Student: The target is the bacterial PTS fructose transporter subunit IIA.
Target sequence: MKIADVLHPAAIADELEAENKSDAIAELTDALMRVEKGLDRDEVIQALQERERLGSTGIGQGVAIPHGKLKHISHMLMSFGRSRRGIDFDSMDHQPAHLFFLLLAPENAAGEHLKTLARICKLMKNAEVRQRLLDATGSEAIFSIICEEENMLP
Starting binder: SESEEEIRERIRRIKALLRRMYENHGMSPQFLFIIYVMYIEDDEDDEDGREIEEEIIEFLEELEEEELQ

Here is the predicted structure of the unmutated complex.
Amino acid sequence: MKIADVLHPAAIADELEAENKSDAIAELTDALMRVEKGLDRDEVIQALQERERLGSTGIGQGVAIPHGKLKHISHMLMSFGRSRRGIDFDSMDHQPAHLFFLLLAPENAAGEHLKTLARICKLMKNAEVRQRLLDATGSEAIFSIICEEENMLP
Amino acid sequence: SESEEEIRERIRRIKALLRRMYENHGMSPQFLFIIYVMYIEDDEDDEDGREIEEEIIEFLEELEEEELQ
């Protein structure tokens, strides 16, 4: 499943105002809820925070992938956020996170979730892609870059 | 270029590493897969790399089953 099949442009926060992890998770959740009308905000944030307490989802190289599971969704949900300033996300490499993919999956949805994660990671391994996203002007440019670069993946 | 035996040993070593991270640090199977793709998987897109990735996915699905106990 492609990132472009899951991520809606309206679920992109092109400049996060958040200055800490908790506010970043909340702001990414609000971005998601712009396109997903049936979500309970507190339930979503709680799921993401519970997962985050088990260990940070800041994976290094300026990237974080907050994620969690929800019982009441039938398909995977995604939002994206950018913080040019950077947010302390307790990342593996002790550097701030600037690019965020928030993911929510149905319980017991293993294979499709992992394949989508692989595509995100393969994009984020490429420093040129990360820099293009940081330099983009606005959420539509961000979405176009993600789509273009994903189409270049094998 | 790798022999069949070398591939299986590499898979075994990767699984052992991921299981230790799972058990010692509370990392979810999804996050372990992120770590695998970002830092462990080599950048070559070949048949051996796809085989290893499939084995890691299956392993992580098994860890998720254990988590549900």
Structures and outcomes alike are computed: a model's judgement of the interface, not a laboratory measurement, decides whether a variant counts as better or worse. The starting binder is the first reference. What happens with Gln30 to Glu in helix 2, plus Arg50 to Leu and Glu61 to Lys in helix 3?

Tutor: Predicted affinity rises, and this variant becomes the reference. Gln30 lies against target His113 and Leu117. Glu30 keeps both contacts and adds a salt bridge to target Lys69 and a hydrogen bond to His113. Leu50 grazes target Lys122, where Arg50 had no steady partner, while residue 61 trades packing on target Ala110 for a light touch on Gly111. The new negative charge facing Lys69 probably helps, though the three swaps are not separated.

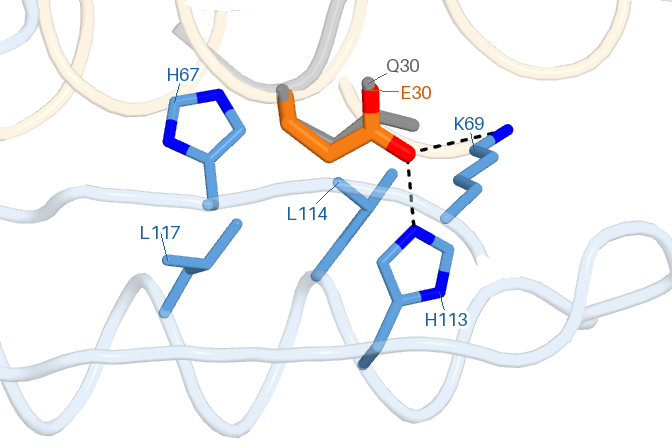
Gln30 to Glu, with the old side chain in gray, the new one in orange and target residues His67, Lys69, His113, Leu114 and Leu117 in blue. Dashes in these pictures mark polar contacts in a single prediction; the text goes by what most predictions agree on, which may be fewer bonds.

Student: Next, Ile35 to Thr in helix 2, with Ile57 to Ser and Leu60 to Glu in helix 3?

Tutor: A large predicted loss, so the reference stays. In the reference, Ile35 brushes target Met92, Ile57 packs against target Leu114, and Leu60 touches the edge of that same leucine. The model finds no placement it trusts for the variant, so its new contacts can't be read. Three nonpolar side chains become polar or charged at once, which likely suits these surfaces poorly.

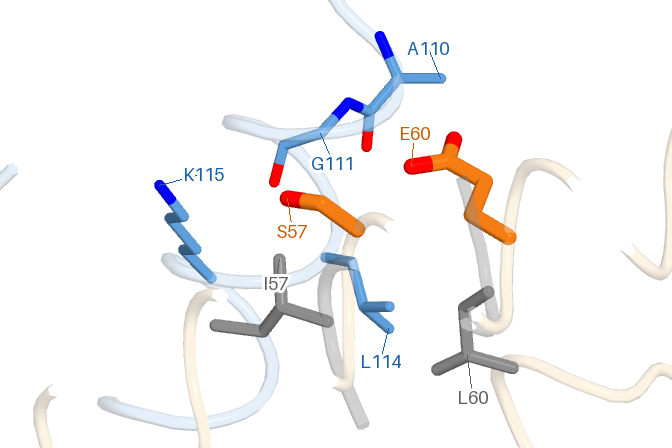
Ile57 to Ser and Leu60 to Glu, near target residues Ala110, Gly111, Leu114 and Lys115.

Student: What about Met38 to Gln in helix 2, together with Leu50 to Ile, Glu54 to Asn and Leu60 to Glu in helix 3?

Tutor: The calculation strongly disfavors it, and the reference is unchanged. Met38 covers target Ile59, Cys121 and Lys125, and Glu54 forms a salt bridge with target Lys115. Again the docking is too uncertain to show what replaces them. Asn54 carries no charge to pair with Lys115, a plausible part of the cost, but four swaps share the result.

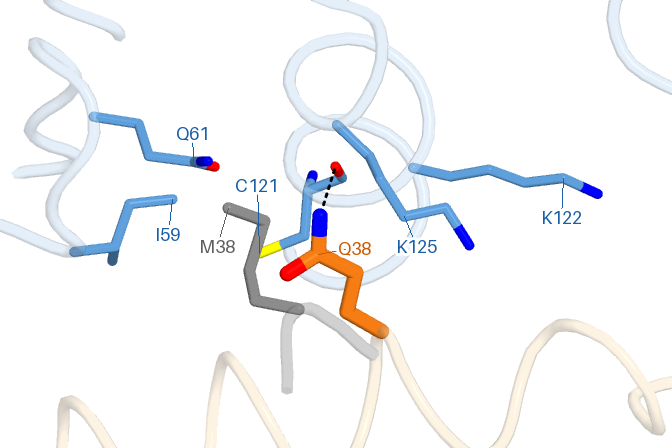
Met38 to Gln, beside target residues Ile59, Gln61, Cys121, Lys122 and Lys125.

Student: And three swaps in helix 2: Glu30 to Lys, Phe33 to Ile and Val37 to Ile?

Tutor: This is a far poorer predicted binder; the reference holds. Glu30 has its salt bridge to target Lys69, Phe33 packs on target Leu114 and Ala118, and Val37 sits against target Ala118, Cys121 and Lys122 while its backbone hydrogen-bonds to Lys125. The variant has no dependable modelled pose. Lys30 would put like charge near Lys69, a likely problem, though the two isoleucines may contribute.

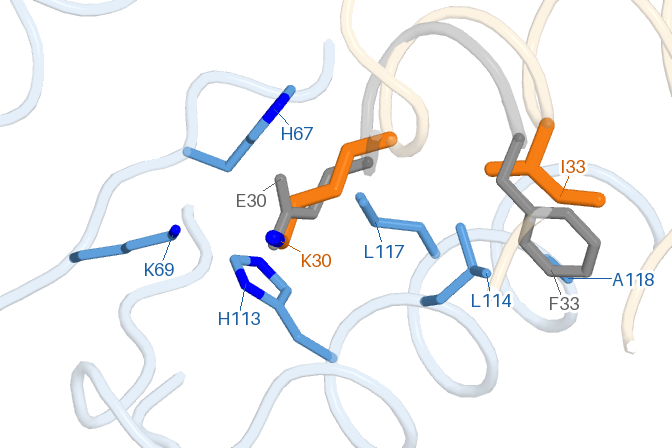
Glu30 to Lys and Phe33 to Ile, with target residues His67, Lys69, His113, Leu114, Leu117 and Ala118.

Student: Suppose His25 in helix 1 becomes Tyr, and Phe33 in helix 2 becomes Tyr as well?

Tutor: Predicted affinity falls steeply, and the reference remains. His25 only skims target Leu54, whereas Phe33 rests on target Leu114 and Ala118. The model cannot settle how the variant sits. Tyr33 stays aromatic but adds a polar hydroxyl to a nonpolar contact, which may be what hurts; the swap at 25 cannot be ruled out.

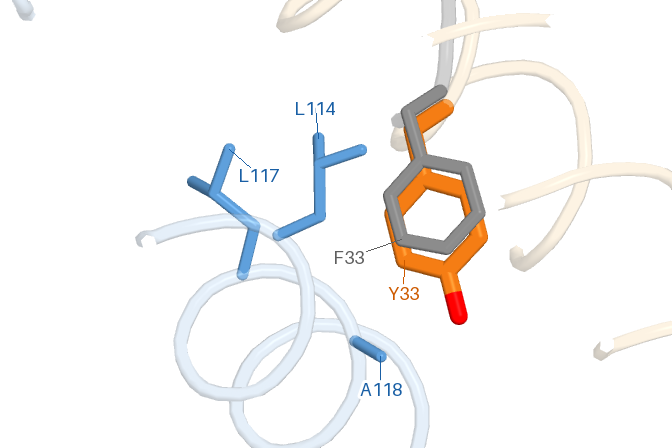
Phe33 to Tyr, facing target residues Leu114, Leu117 and Ala118.

Student: Now Glu30 to Lys in helix 2, Glu41 to Lys in the loop, and Glu54 to Gln and Glu64 to Asp in helix 3?

Tutor: A large predicted loss; nothing is carried forward. Glu30 and Glu64 both form salt bridges with target Lys69, Glu54 pairs with target Lys115, and Glu41 lies close to target Lys122 and Lys125. No reliable pose emerges for the variant. Two of the swaps reverse a charge facing target lysines, so repulsion is a reasonable suspicion. Asp64 at least keeps its negative charge.

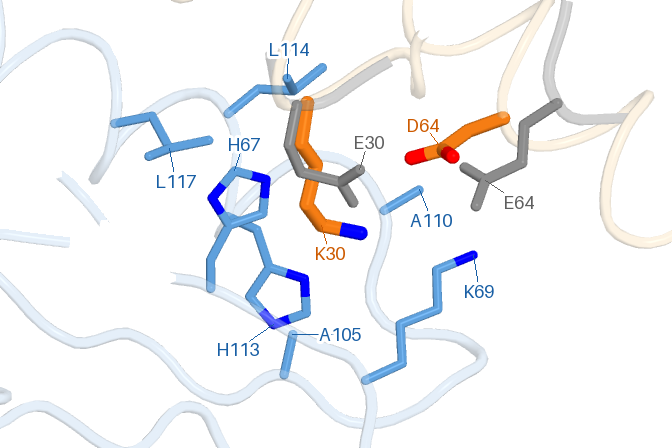
Glu30 to Lys and Glu64 to Asp, around target residues His67, Lys69, Ala105, Ala110, His113, Leu114 and Leu117.

Student: How about Ser28 to Pro in the loop before helix 2, Tyr39 to Asn in helix 2, and Glu64 to Ala in helix 3?

Tutor: It is a poorer predicted binder, by a plain margin, and the reference stays. Pro28 packs on target Arg51 and Leu54 but gives up the hydrogen bond Ser28 makes to Arg51. Tyr39 bonds through its side chain to the backbone of target Ile59 and covers Met92; Asn39 holds neither. Ala64 loses the salt bridge to target Lys69. Elsewhere, the backbone of binder Ile40 gains a hydrogen bond to target Lys125, and Glu30 loses the one to His113. The smaller, non-aromatic Asn39 is a likely weak point, but the group is not separated.

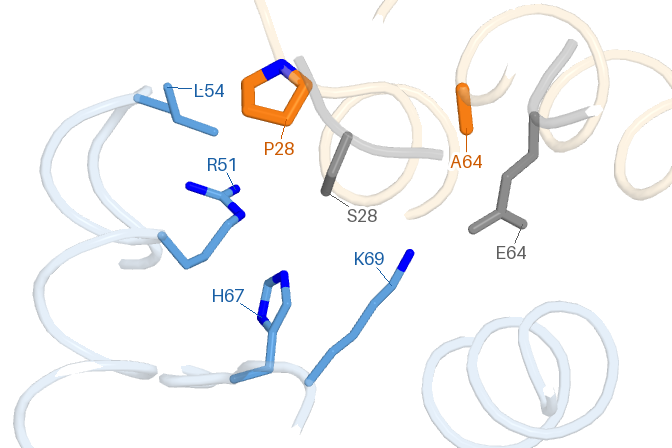
Ser28 to Pro and Glu64 to Ala, near target residues Arg51, Leu54, His67 and Lys69.

Student: Would Met38 to Tyr in helix 2, with Glu64 to Asp in helix 3, matter?

Tutor: Hardly: the prediction is about level, and the reference is kept. Tyr38 retains Met38's contacts with target Ile59, Cys121 and Lys125, reaches Met124, and adds hydrogen bonds to Gln61 and the backbone of Gly60. Asp64 preserves the salt bridge to target Lys69. Glu30 loses its hydrogen bond to target His113, which may offset some of what Tyr38 adds.

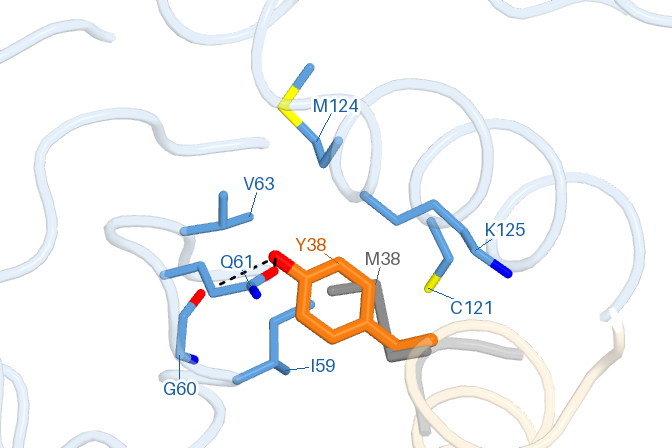
Met38 to Tyr, among target residues Ile59, Gly60, Gln61, Val63, Cys121, Met124 and Lys125.

Student: Consider Ile35 to Val in helix 2, with two loop swaps, Glu41 to Leu and Asp43 to Glu.

Tutor: The calculation disfavors this variant plainly, so the reference stands. Yet Val35 packs on target Met92, Glu43 keeps the salt bridge to target Lys125, and the backbone at Leu41 hydrogen-bonds to that lysine. The one recorded loss is Val37's packing on target Lys122. These contacts don't really explain the drop; removing Glu41's negative charge beside two lysines is one possibility.

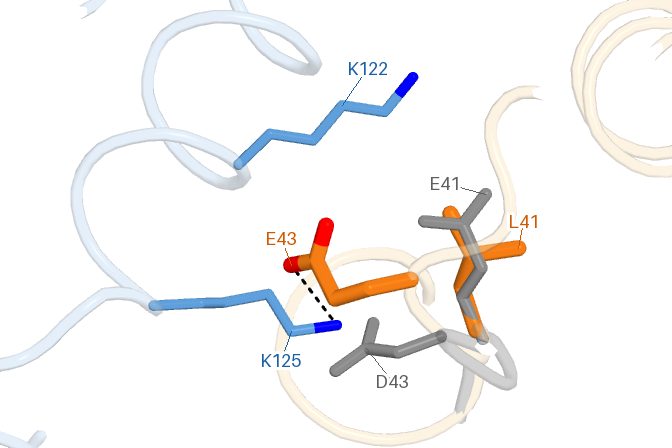
Glu41 to Leu and Asp43 to Glu, beside target residues Lys122 and Lys125.

Student: Then Ser28 to Ile and Glu41 to Thr in the loops, plus Glu53 to Pro and Ile57 to Asn in helix 3?

Tutor: Predicted affinity falls a long way, and the reference is retained. Ser28 hydrogen-bonds to target Arg51, Glu53 forms a salt bridge with target Lys122, and Ile57 packs on target Leu114. The variant's placement is too doubtful to read. Pro53 has no charge to offer Lys122, which probably costs something, but no single swap can be blamed.

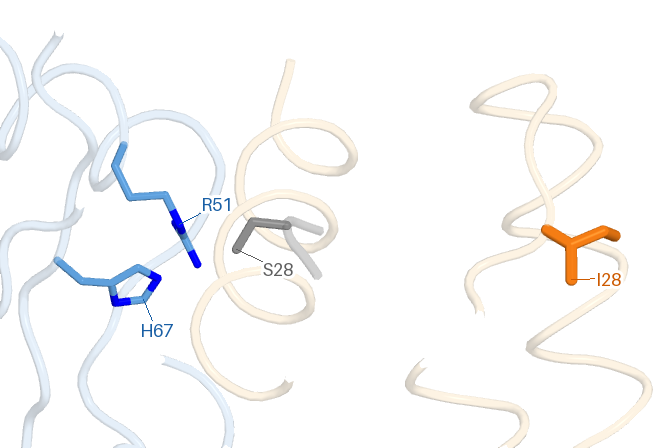
Ser28 to Ile, the variant laid onto the earlier design's pose, near target residues Arg51 and His67.

Student: What of Glu30 to Gln in helix 2, with Glu55 to Lys, Ile57 to Val and Glu64 to Ala in helix 3?

Tutor: A far poorer predicted binder, leaving the reference as it was. Glu30 and Glu64 are the two partners of target Lys69, and both lose their charge here. That may be the main cost, though the model offers no trustworthy pose to confirm it. Glu55 has no steady target contact, and Val57 is a mild nonpolar change opposite target Leu114.

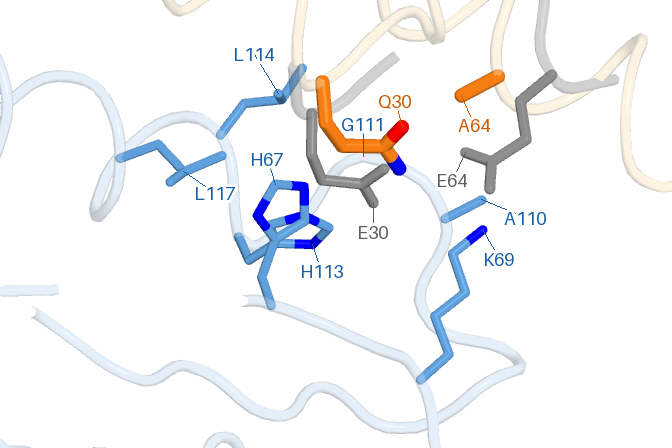
Glu30 to Gln and Glu64 to Ala, with target residues His67, Lys69, Ala110, Gly111, His113, Leu114 and Leu117.

Student: And Glu30 to Gly in helix 2 with Glu54 to Ser in helix 3?

Tutor: Strongly disfavored, so the reference persists. This time the pose is readable. Gly30 merely grazes target His113, Leu114 and Leu117, without the salt bridge to Lys69, and Ser54 loses its partner, target Lys115. Glu64 picks up a hydrogen bond to His113, while Val37 no longer packs on target Lys122. Losing two charged side chains that face lysines fits the fall, though their shares are unknown.

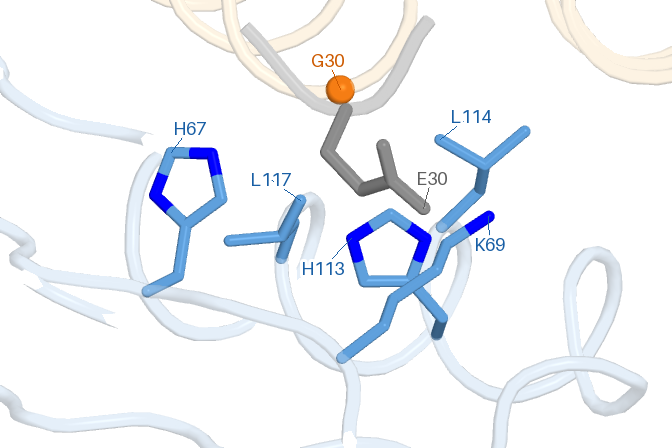
Glu30 to Gly, near target residues His67, Lys69, His113, Leu114 and Leu117.

Student: Could tryptophan work in two places, Val37 to Trp in helix 2 and Leu60 to Trp in helix 3?

Tutor: The prediction is a large loss, and the reference does not move. Val37 nestles against target Ala118, Cys121 and Lys122, and Leu60 lightly meets target Leu114. No confident arrangement is found with the tryptophans. Trp37 is much bulkier than valine and may simply be too big there, but Trp60 came along with it.

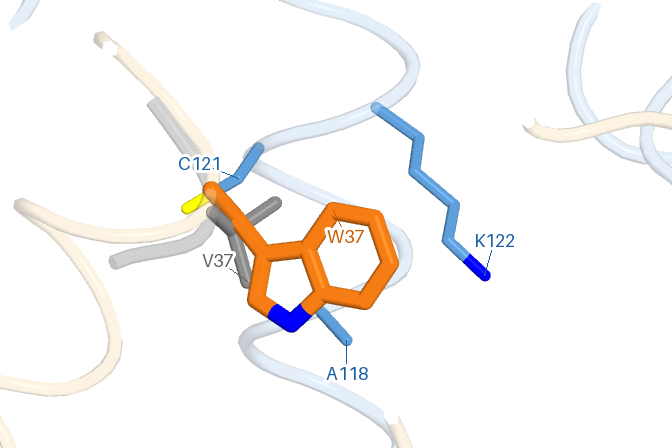
Val37 to Trp, against target residues Ala118, Cys121 and Lys122.

Student: Try Ser28 to Thr in the loop and Phe33 to Met in helix 2.

Tutor: Predicted affinity rises sharply, and this variant becomes the new reference. Met33 packs on the same target residues as Phe33, Leu114 and Ala118, so the site stays nonpolar. Thr28 packs on target Arg51 but drops Ser28's hydrogen bond. Glu41 gains a salt bridge to target Lys122, as Glu30 loses its hydrogen bond to His113. The extra charge pair may help, but the contacts don't account for so large a gain.

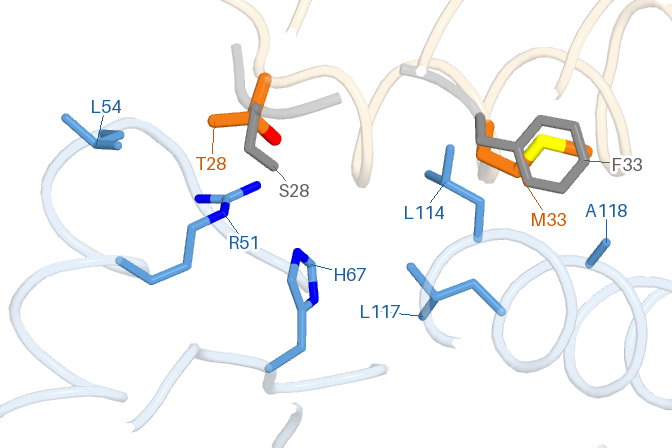
Phe33 to Met and Ser28 to Thr, around target residues Arg51, Leu54, His67, Leu114, Leu117 and Ala118.

Student: From there, Ile35 to Met in helix 2, Glu41 to Asp in the loop, and Leu50 to Glu and Leu60 to Phe in helix 3?

Tutor: That is a far poorer predicted binder; the reference stays put. Met35 still covers target Met92, Phe60 packs more fully on target Leu114, and Glu54 gains a salt bridge to Lys115. Against that, Asp41 exchanges its salt bridge with target Lys122 for a backbone hydrogen bond to Lys125, and Asp43 loses its salt bridge to Lys125. Glu50 has no steady contact, and Thr28 and Lys61 lose their packing on target Arg51 and Gly111. The two lost loop salt bridges may weigh most.

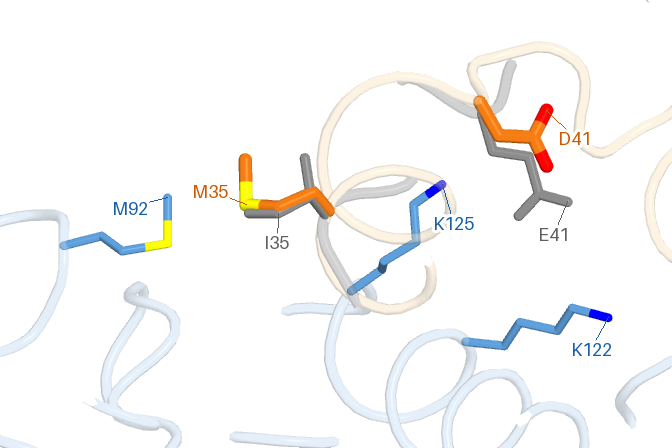
Glu41 to Asp and Ile35 to Met, with target residues Met92, Lys122 and Lys125.

Student: How do Arg13 to Glu and Met21 to Leu in helix 1, Asp45 to Gln in the loop, and Glu64 to Ala in helix 3 fare?

Tutor: A plain predicted gain, and the variant becomes the reference. Residues 13 and 21 have no steady target contact before or after. Gln45 forms a hydrogen bond to target Lys122, where Asp45 had nothing steady. Ala64 gives up the salt bridge to target Lys69 and only grazes Ala110. Leu60 now packs on target Leu114 while Ile57 lets go of it, and Glu41 loses its bridge to Lys122. Gln45's new polar contact may help, but the contacts are mixed.

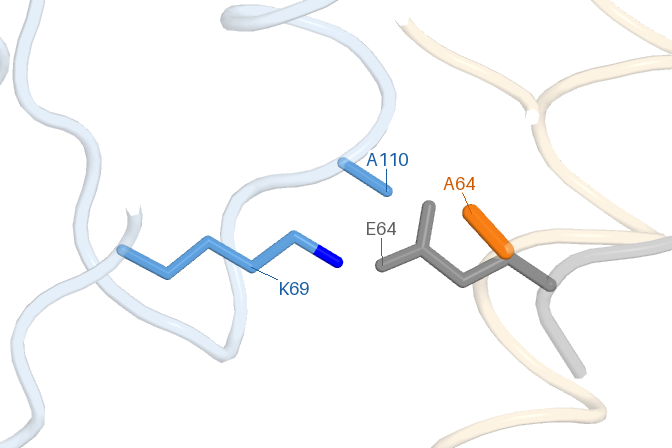
Glu64 to Ala, near target residues Lys69 and Ala110.

Student: What if Thr28 in the loop becomes Ala, and in helix 2 Ile34 becomes Trp and Met38 becomes Tyr?

Tutor: The calculation disfavors it heavily, and the reference stays. Ile34 packs on target Ile59, Ile65, Leu117 and Cys121; Trp34 keeps only Ile59 and Cys121. Tyr38 holds Met38's contacts, Ala28 loses a light touch on target Arg51 and Leu54, and Tyr39 loses its hydrogen bond to the backbone of Ile59. Trp34 may be too large for its site, though the swaps came together.

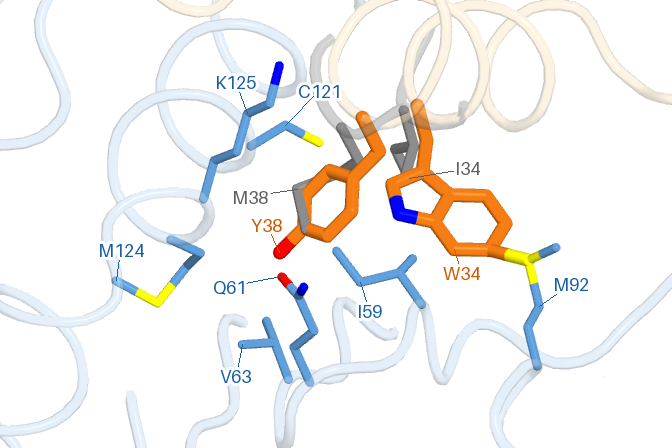
Ile34 to Trp and Met38 to Tyr, among target residues Ile59, Gln61, Val63, Met92, Cys121, Met124 and Lys125.

Student: Which design is best overall?

Tutor: The reference that brought in Gln45 and Ala64, a far better predicted binder than the starting design.
Final binder: SESEEEIRERIREIKALLRRLYENHGMTPEFLMIIYVMYIEDDEQDEDGLEIEEEIIEFLKELAEEELQ

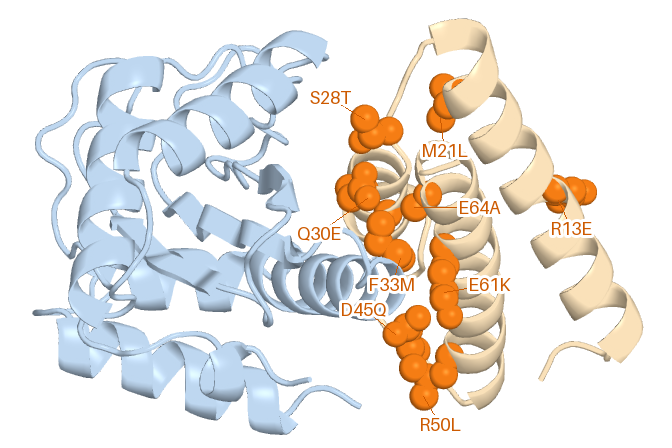
The whole final complex, target in pale blue and binder in pale orange, with the side chains that differ from the start as orange spheres.

Student: So what does this target want from a binder?

Tutor: The predictions favor a nonpolar face on helix 2, edged with negative charge. Ile34, Val37 and Met38 cover target Ile59, Leu117, Ala118 and Cys121, and position 33 does best as Met. Bulk looks risky at 34 and 37, as does a polar side chain at 33, while Tyr at 38 is tolerated in one variant. Tyr39 seems worth keeping for its bond to the backbone of target Ile59.

At position 30, Glu is favored opposite target Lys69; Lys, Gln and Gly all appear in much poorer variants. Position 64 is more forgiving: Ala is part of a gain when Glu30 still holds Lys69. Around target Lys122 and Lys125, the predictions favor acidic residues at 43 and 53 and Gln at 45, with Glu the safest choice at 41. On helix 3, nonpolar residues at 57 and 60 suit the area around target Leu114, and polar or charged replacements there are best avoided. Nearly all these swaps were tested in company, so each lesson is a lean in the predictions, not a proven rule.